# A minibinder for the nitrite reductase subunit NirD

The starting design is an 88-residue minibinder that lays one of its strands alongside a strand of its target, NirD, the small subunit of nitrite reductase from Nocardioides. However reasonable they look, all structures and binding effects here are computed, not measured.

Target: MTPAVPPPPPPSSAAHRTPEEWQPVCRVAELEVERGATALVHGQAIAIFRTHDDQVYALGNHDPFAKASVLARGIVGTRGDTPFVASPMHKHAFDLRSGRCLDDRNVSVPSYDVRVVEGVVLVGQRKSDAA

Starting design: GIKKRVKELLEEKFDENGIDNDVRIEGDDDDDDDDVEWFLLYIKLKKNGKRVKHYFMPHLKDYPGNLEEKAEQIAEEIFSYLRRKFGV

The binder's third strand and the following loop run along target residues I75 to R79, with Y55 and M57 making backbone hydrogen bonds to target T78. Binder H54 hydrogen-bonds to target E34 and T78, F56 rests against T78, and M57 lies on target F84 and A93. Further along the loop, binder H59, K61 and D62 gather around target R79, and a separate loop sets W38 against target K91. The binder's second helix surrounds target H52 with Y81, K85 and F86, while its R84 forms a salt bridge with target D81.

## The paired strand and its neighbouring loops

The first design, Y55→F/K61→E, is predicted to bind worse than the start. Without the hydroxyl, residue 55 still contacts target I75 and pairs with the T78 backbone. E61 removes a like charge near target R79 but hardly reaches that arginine. These contacts do not explain the loss.

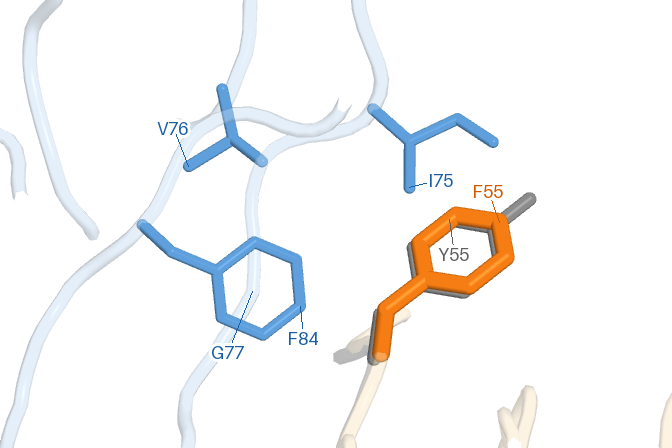
Y55→F near target I75, V76, G77 and F84, with the old side chain gray, the new one orange and target residues blue. Throughout, dashed lines are the polar contacts of just the one model drawn; the text follows the consensus of the predictions, so the two can differ.

Y42→L/H59→N is expected to be a stronger binder and becomes the running best. Position 42, in the second strand, lies off the interface. The smaller N59 keeps the histidine's hydrogen bond to target D103 but lets go of R79. Binder D62 also loses its salt bridge to R79, while M57 gains a backbone hydrogen bond to it. Closer main-chain pairing may be the benefit, though neither substitution is tested alone.

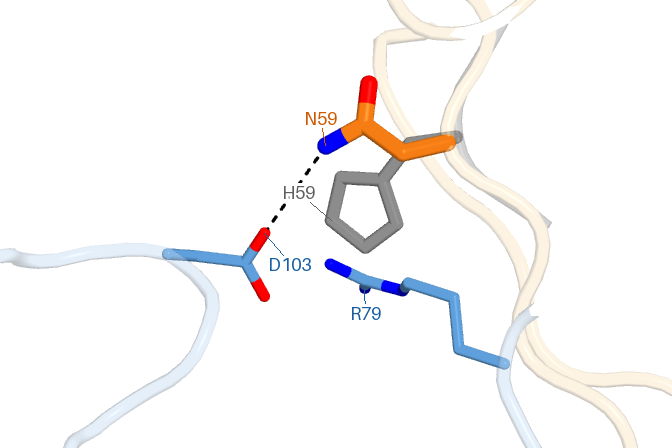
H59→N beside target R79 and D103.

By the score, W38→Y/L40→S/I43→V/M57→L is far inferior to the running best. Y38 hydrogen-bonds to the backbone of target K91 and touches D103, but the tryptophan's packing against K91 goes, as does that of L40. L57 keeps target F84 while losing A93 and the backbone bond to T78. Position 43 stays clear of the target. Thinner nonpolar coverage of this patch is a plausible cause.

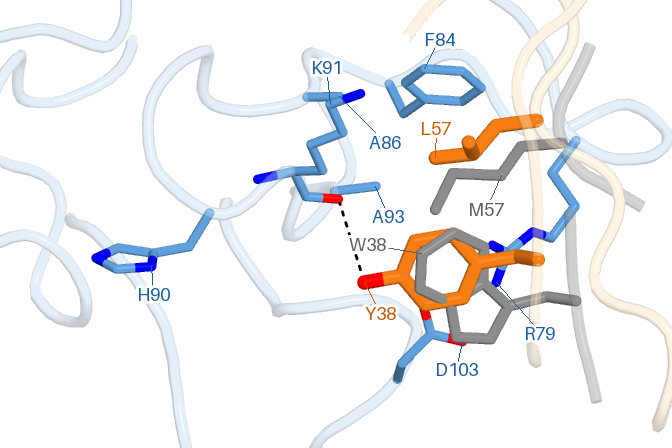
M57→L and W38→Y among target R79, F84, K91, A93 and D103.

H54→N alone is predicted to bind far worse, and the model can no longer place the binder reliably. The histidine bridges target E34 and T78 with hydrogen bonds while its ring lies over G77 and T78. Asparagine can hydrogen-bond too, but it is shorter and has no ring, so it probably cannot do both jobs.

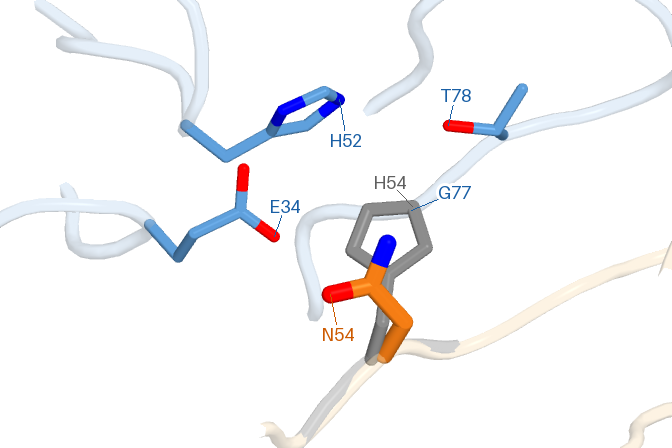
H54→N laid onto the earlier pose, with target E34, H52, G77 and T78.

With M57→I, the design is expected to be a much weaker binder. Its docking is uncertain, so only the old contacts can guide us. Methionine extends to target F84 and A93 while its backbone bonds to T78 and R79. Isoleucine is also hydrophobic, but its shorter, branched side chain may fit this spot poorly.

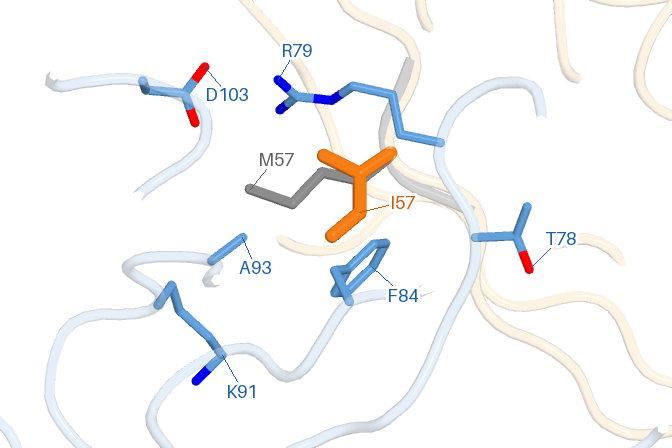
M57→I laid onto the earlier pose, near target T78, R79, F84 and A93.

## The helix and the strand beside it

N59→E/F86→V scores as far inferior, with no dependable binding geometry. Glutamate puts a negative charge where asparagine bonded to the acidic target D103, and valine removes an aromatic ring from target H52. Either could be responsible.

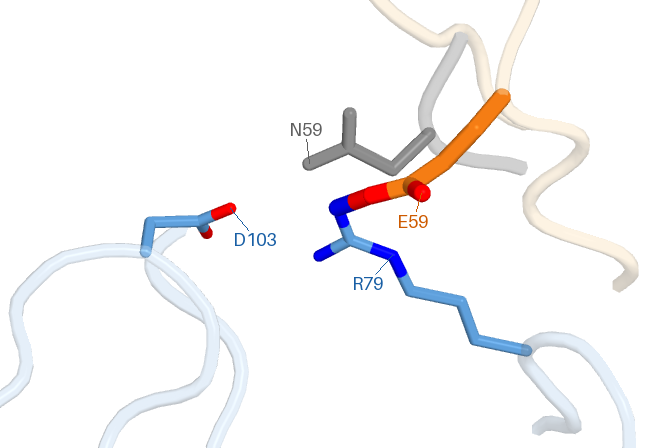
N59→E with target R79 and D103.

Y55→M/E77→R/K85→E/F86→V is predicted to bind much worse, and its position on the target is unresolved. It replaces the ring against target I75 and reverses the charge of binder E77, which only grazed target G80. It also alters K85 and F86, both of which leaned on target H52, so the damage cannot be traced to one site.

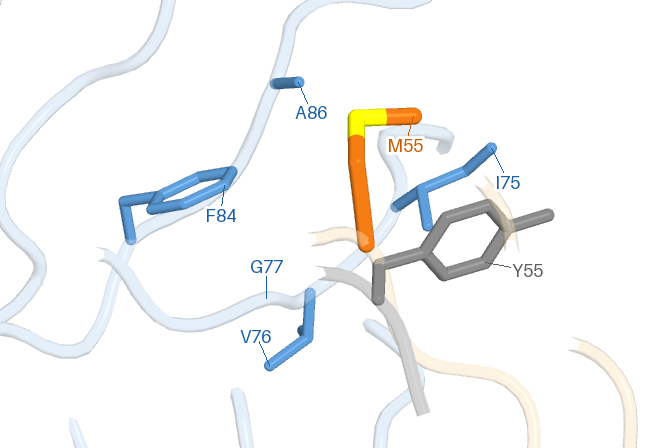
Y55→M near target I75, V76, G77 and F84.

A far weaker binder is expected from Y55→F/M57→L/P58→K/N59→E, for which no trustworthy complex emerges. The substitutions crowd into the stretch that follows target I75 to R79. Proline 58 has little contact with R79, but it restricts the backbone and may shape the loop. Lysine lifts that restraint, and E59 again risks repelling target D103.

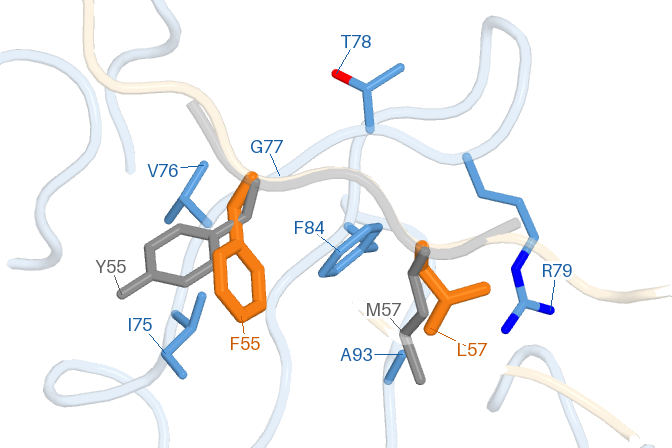
M57→L and Y55→F laid onto the earlier pose, along target I75 to R79 and F84.

P58→V/F86→H is greatly inferior by the score, and the binder finds no settled placement. The loop loses its proline, and a more polar ring replaces the phenylalanine against target H52. Both positions have changed in earlier weakened designs, but always in company, so their separate roles stay unclear.

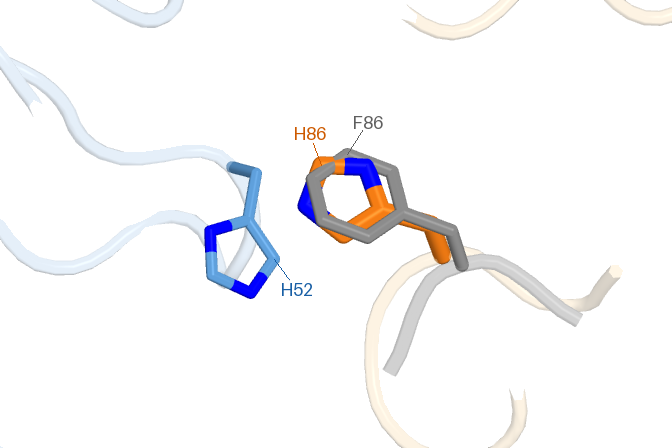
F86→H next to target H52.

L40→G/Y55→S/F56→M/M57→Q is predicted to bind far worse. The binder shifts and gains backbone hydrogen bonds, from S55 to target V76 and from Q57 to target G80, and Q57 also bonds to R79. However, G40 no longer reaches target K91, M56 scarcely meets T78, and binder H54 and Y81 stop packing against T78. Extra hydrogen bonds apparently do not repay the loss of close-fitting rings.

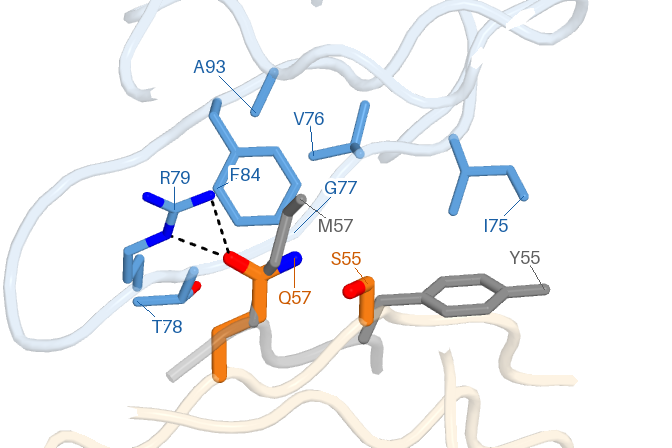
M57→Q and Y55→S with target I75, V76, T78, R79 and F84.

## The periphery and the central strand

L67→E is superior by the score and takes over as the running best. Neither side chain at this position in the second helix makes lasting contact with the target. Glutamate might suit the binder's own helix or surface better, but the interface offers no explanation.

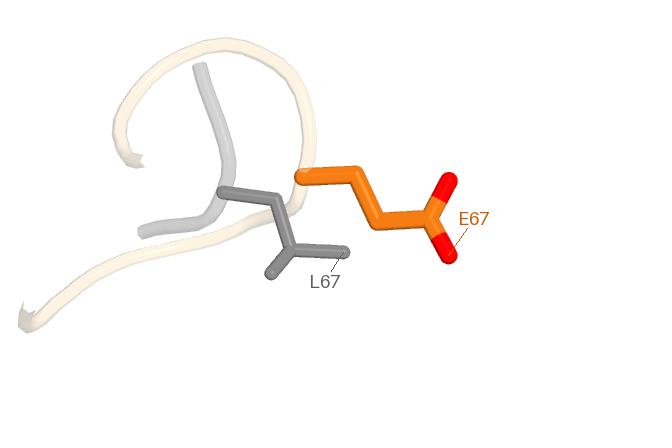
L67→E, with no target residue close enough to show.

D20→K/D35→M is predicted to bind about as well as the running best and is not kept. Position 20 in the first strand and position 35 in a loop are both away from the target, before and after. Removing these two negative charges together makes no evident difference.

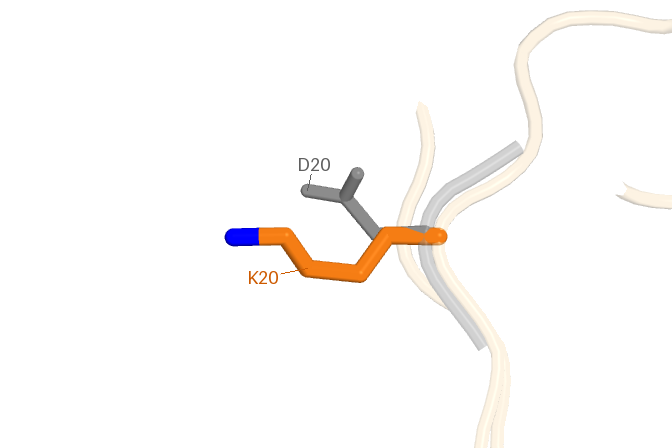
D20→K, with no target residue within drawing range.

H54→L/Y55→M/N59→Q/F86→H is expected to be a far weaker binder, and its docking cannot be trusted. Leucine cannot make the histidine's hydrogen bonds to target E34 and T78, which fits the earlier result at position 54. The residues facing target I75, D103 and H52 change as well and may add to the loss.

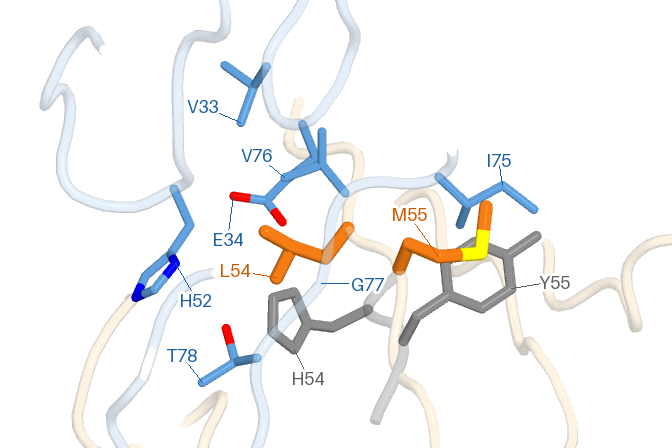
Y55→M and H54→L near target E34, H52, I75 and T78.

D33→Y/D35→M/F39→I/L60→T is predicted to bind better, and all four substitutions pass into the running best. They sit in loops, and none holds a contact with the target. Nearby, binder L40 settles against target K91, a contact seen in some earlier models, while M57 leaves A93 and now touches K91. The effect is probably indirect, through loop shape, and no single substitution can be credited.

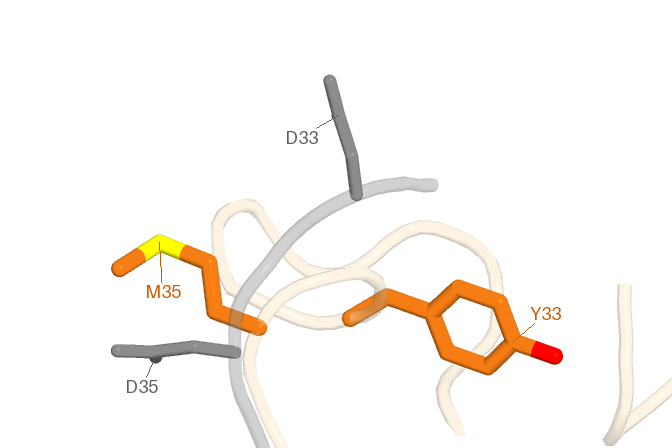
D33→Y and D35→M, with the old binder laid onto the new pose and no target residue near enough to draw.

## Around target T78 and R79

The score rates F56→L/P58→A/N59→G/Y81→F inferior to the running best. L56 makes only glancing contact with target T78, A58 remains marginal to R79, and G59 gives up the bond to target D103. F81 still lies against T78, but it loses contact with target H52 and, lacking a hydroxyl, hydrogen-bonds to neither. Binder H54 and M57 gain some packing, though M57 loses its backbone bond to R79. The missing polar contacts may outweigh those gains.

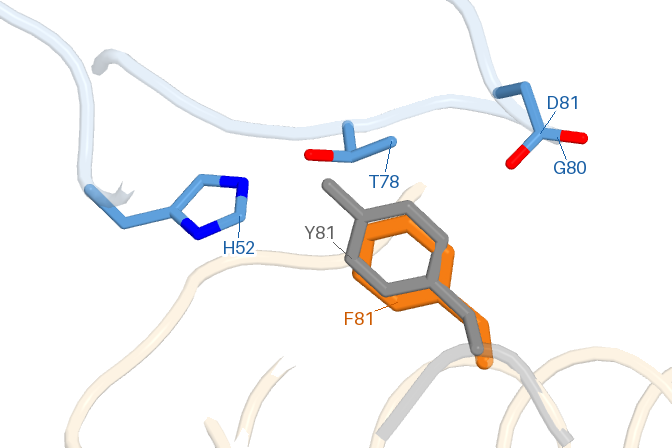
Y81→F among target H52, T78, G80 and D81.

K61→I is predicted to bind much worse, although the lysine only brushed target D103 and isoleucine stays off the target. The whole binder shifts: M57 gains contact with target R79, but W38 and L40 leave target K91 and F56 leaves T78. Lysine may help position the loop, perhaps through attraction to D103. A residue with little direct contact can still influence the entire interface.

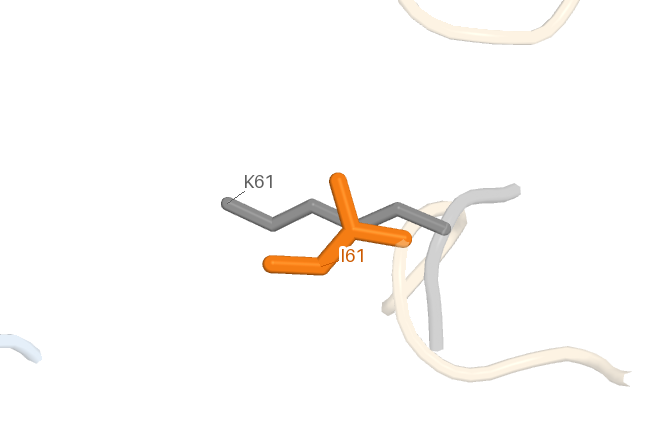
K61→I, with the old binder laid onto the new pose and no target residue close enough to appear.

M57→Q, made alone, gives what is expected to be a much weaker binder, with no reliable docked structure. Glutamine is nearly as long as methionine, but it brings a polar amide to target F84 and the hydrocarbon stem of K91. Length alone seems insufficient here.

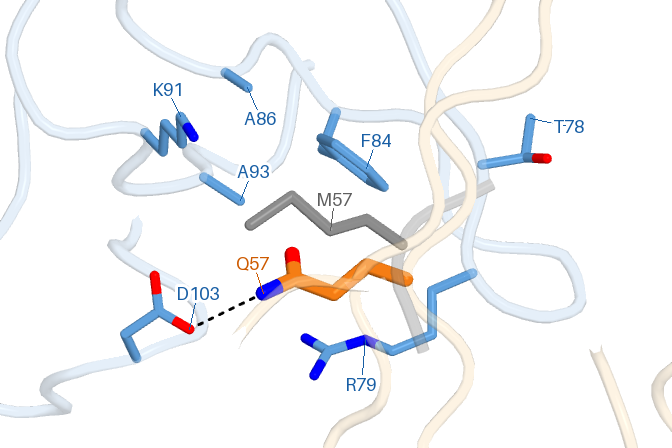
M57→Q with target T78, R79, F84 and K91.

M57→L/D62→E is inferior by the score. L57 preserves the backbone bonds to target T78 and R79 and the contact with F84, but it does not reach K91. Residue 62 just skims R79 in either form. Although leucine is not isolated here, the result agrees with the other variants at 57 in suggesting that the site prefers a long, unbranched, nonpolar side chain.

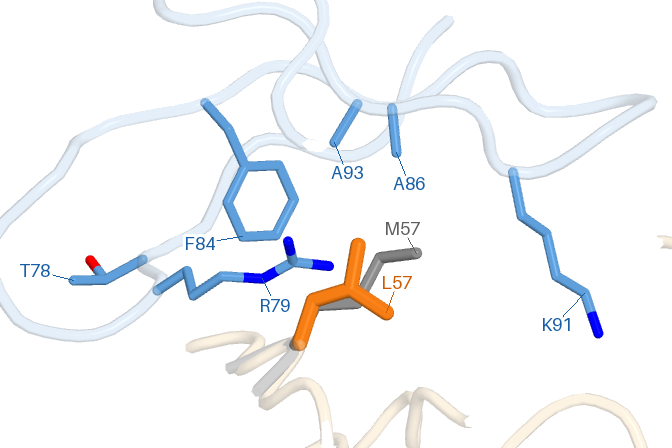
M57→L near target T78, R79, F84 and K91.

H54→V/P58→I/Y81→L/K85→Y is predicted to bind far worse, and the model leaves its placement in doubt. V54 and L81 are nonpolar, so they cannot supply the side-chain hydrogen bonds to target E34, H52 and T78. The loop proline and the lysine against H52 are replaced too, so the cause may be shared.

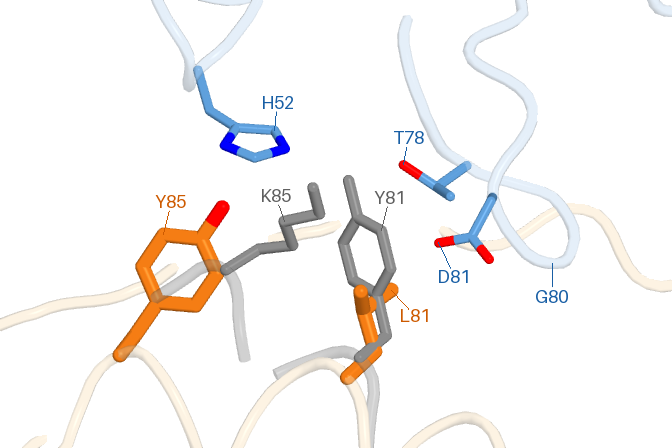
Y81→L and K85→Y laid onto the earlier pose, with target H52, T78, G80 and D81.

## What NirD asks of a binder

The best design overall carries D33→Y/D35→M/F39→I/Y42→L/H59→N/L60→T/L67→E. It is predicted to bind far better than the start, and its interface is modelled with confidence. Of the substituted residues, only N59 makes a steady contact with the target.

Final design: GIKKRVKELLEEKFDENGIDNDVRIEGDDDDDYDMVEWILLLIKLKKNGKRVKHYFMPNTKDYPGNEEEKAEQIAEEIFSYLRRKFGV

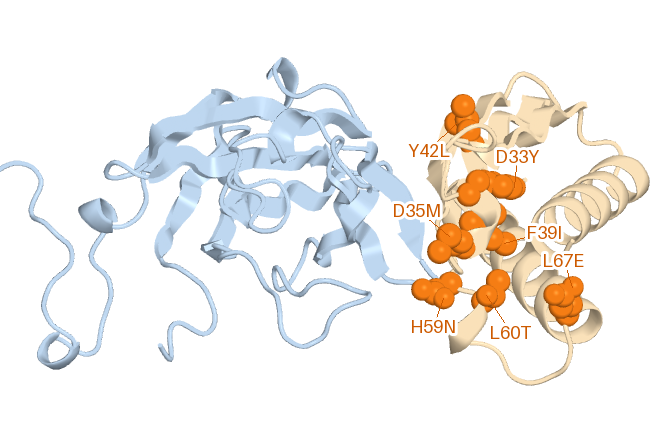
The whole final complex, with the target pale blue, the binder pale orange and side chains that differ from the start as orange spheres.

The predictions favor a binder that pairs its backbone with target T78 and R79 and surrounds T78 with rings. The clearest side-chain preferences, each tested alone, are histidine at 54 to bridge target E34 and T78, methionine at 57 to reach target F84 and K91, and lysine at 61, which seems to support the pose.

Evidence from combined substitutions also favors aromatic residues at 55 and 56 against target I75 and T78, proline at 58, and a small, neutral hydrogen-bonding residue at 59 for target D103. Binder W38 and L40 provide nonpolar cover for target K91. On the helix, the hydroxyl of Y81 links target H52 and T78, with K85 and F86 flanking H52. Binder R84 pairs with target D81, though it is never varied.

The predictions argue against branched or polar side chains at 57, shorter or purely nonpolar ones at 54, and probably a negative charge facing target D103. They also discourage trading ring packing for extra hydrogen bonds. They favor leaving the central contacts intact and exploring the surrounding positions, where most of the retained substitutions lie.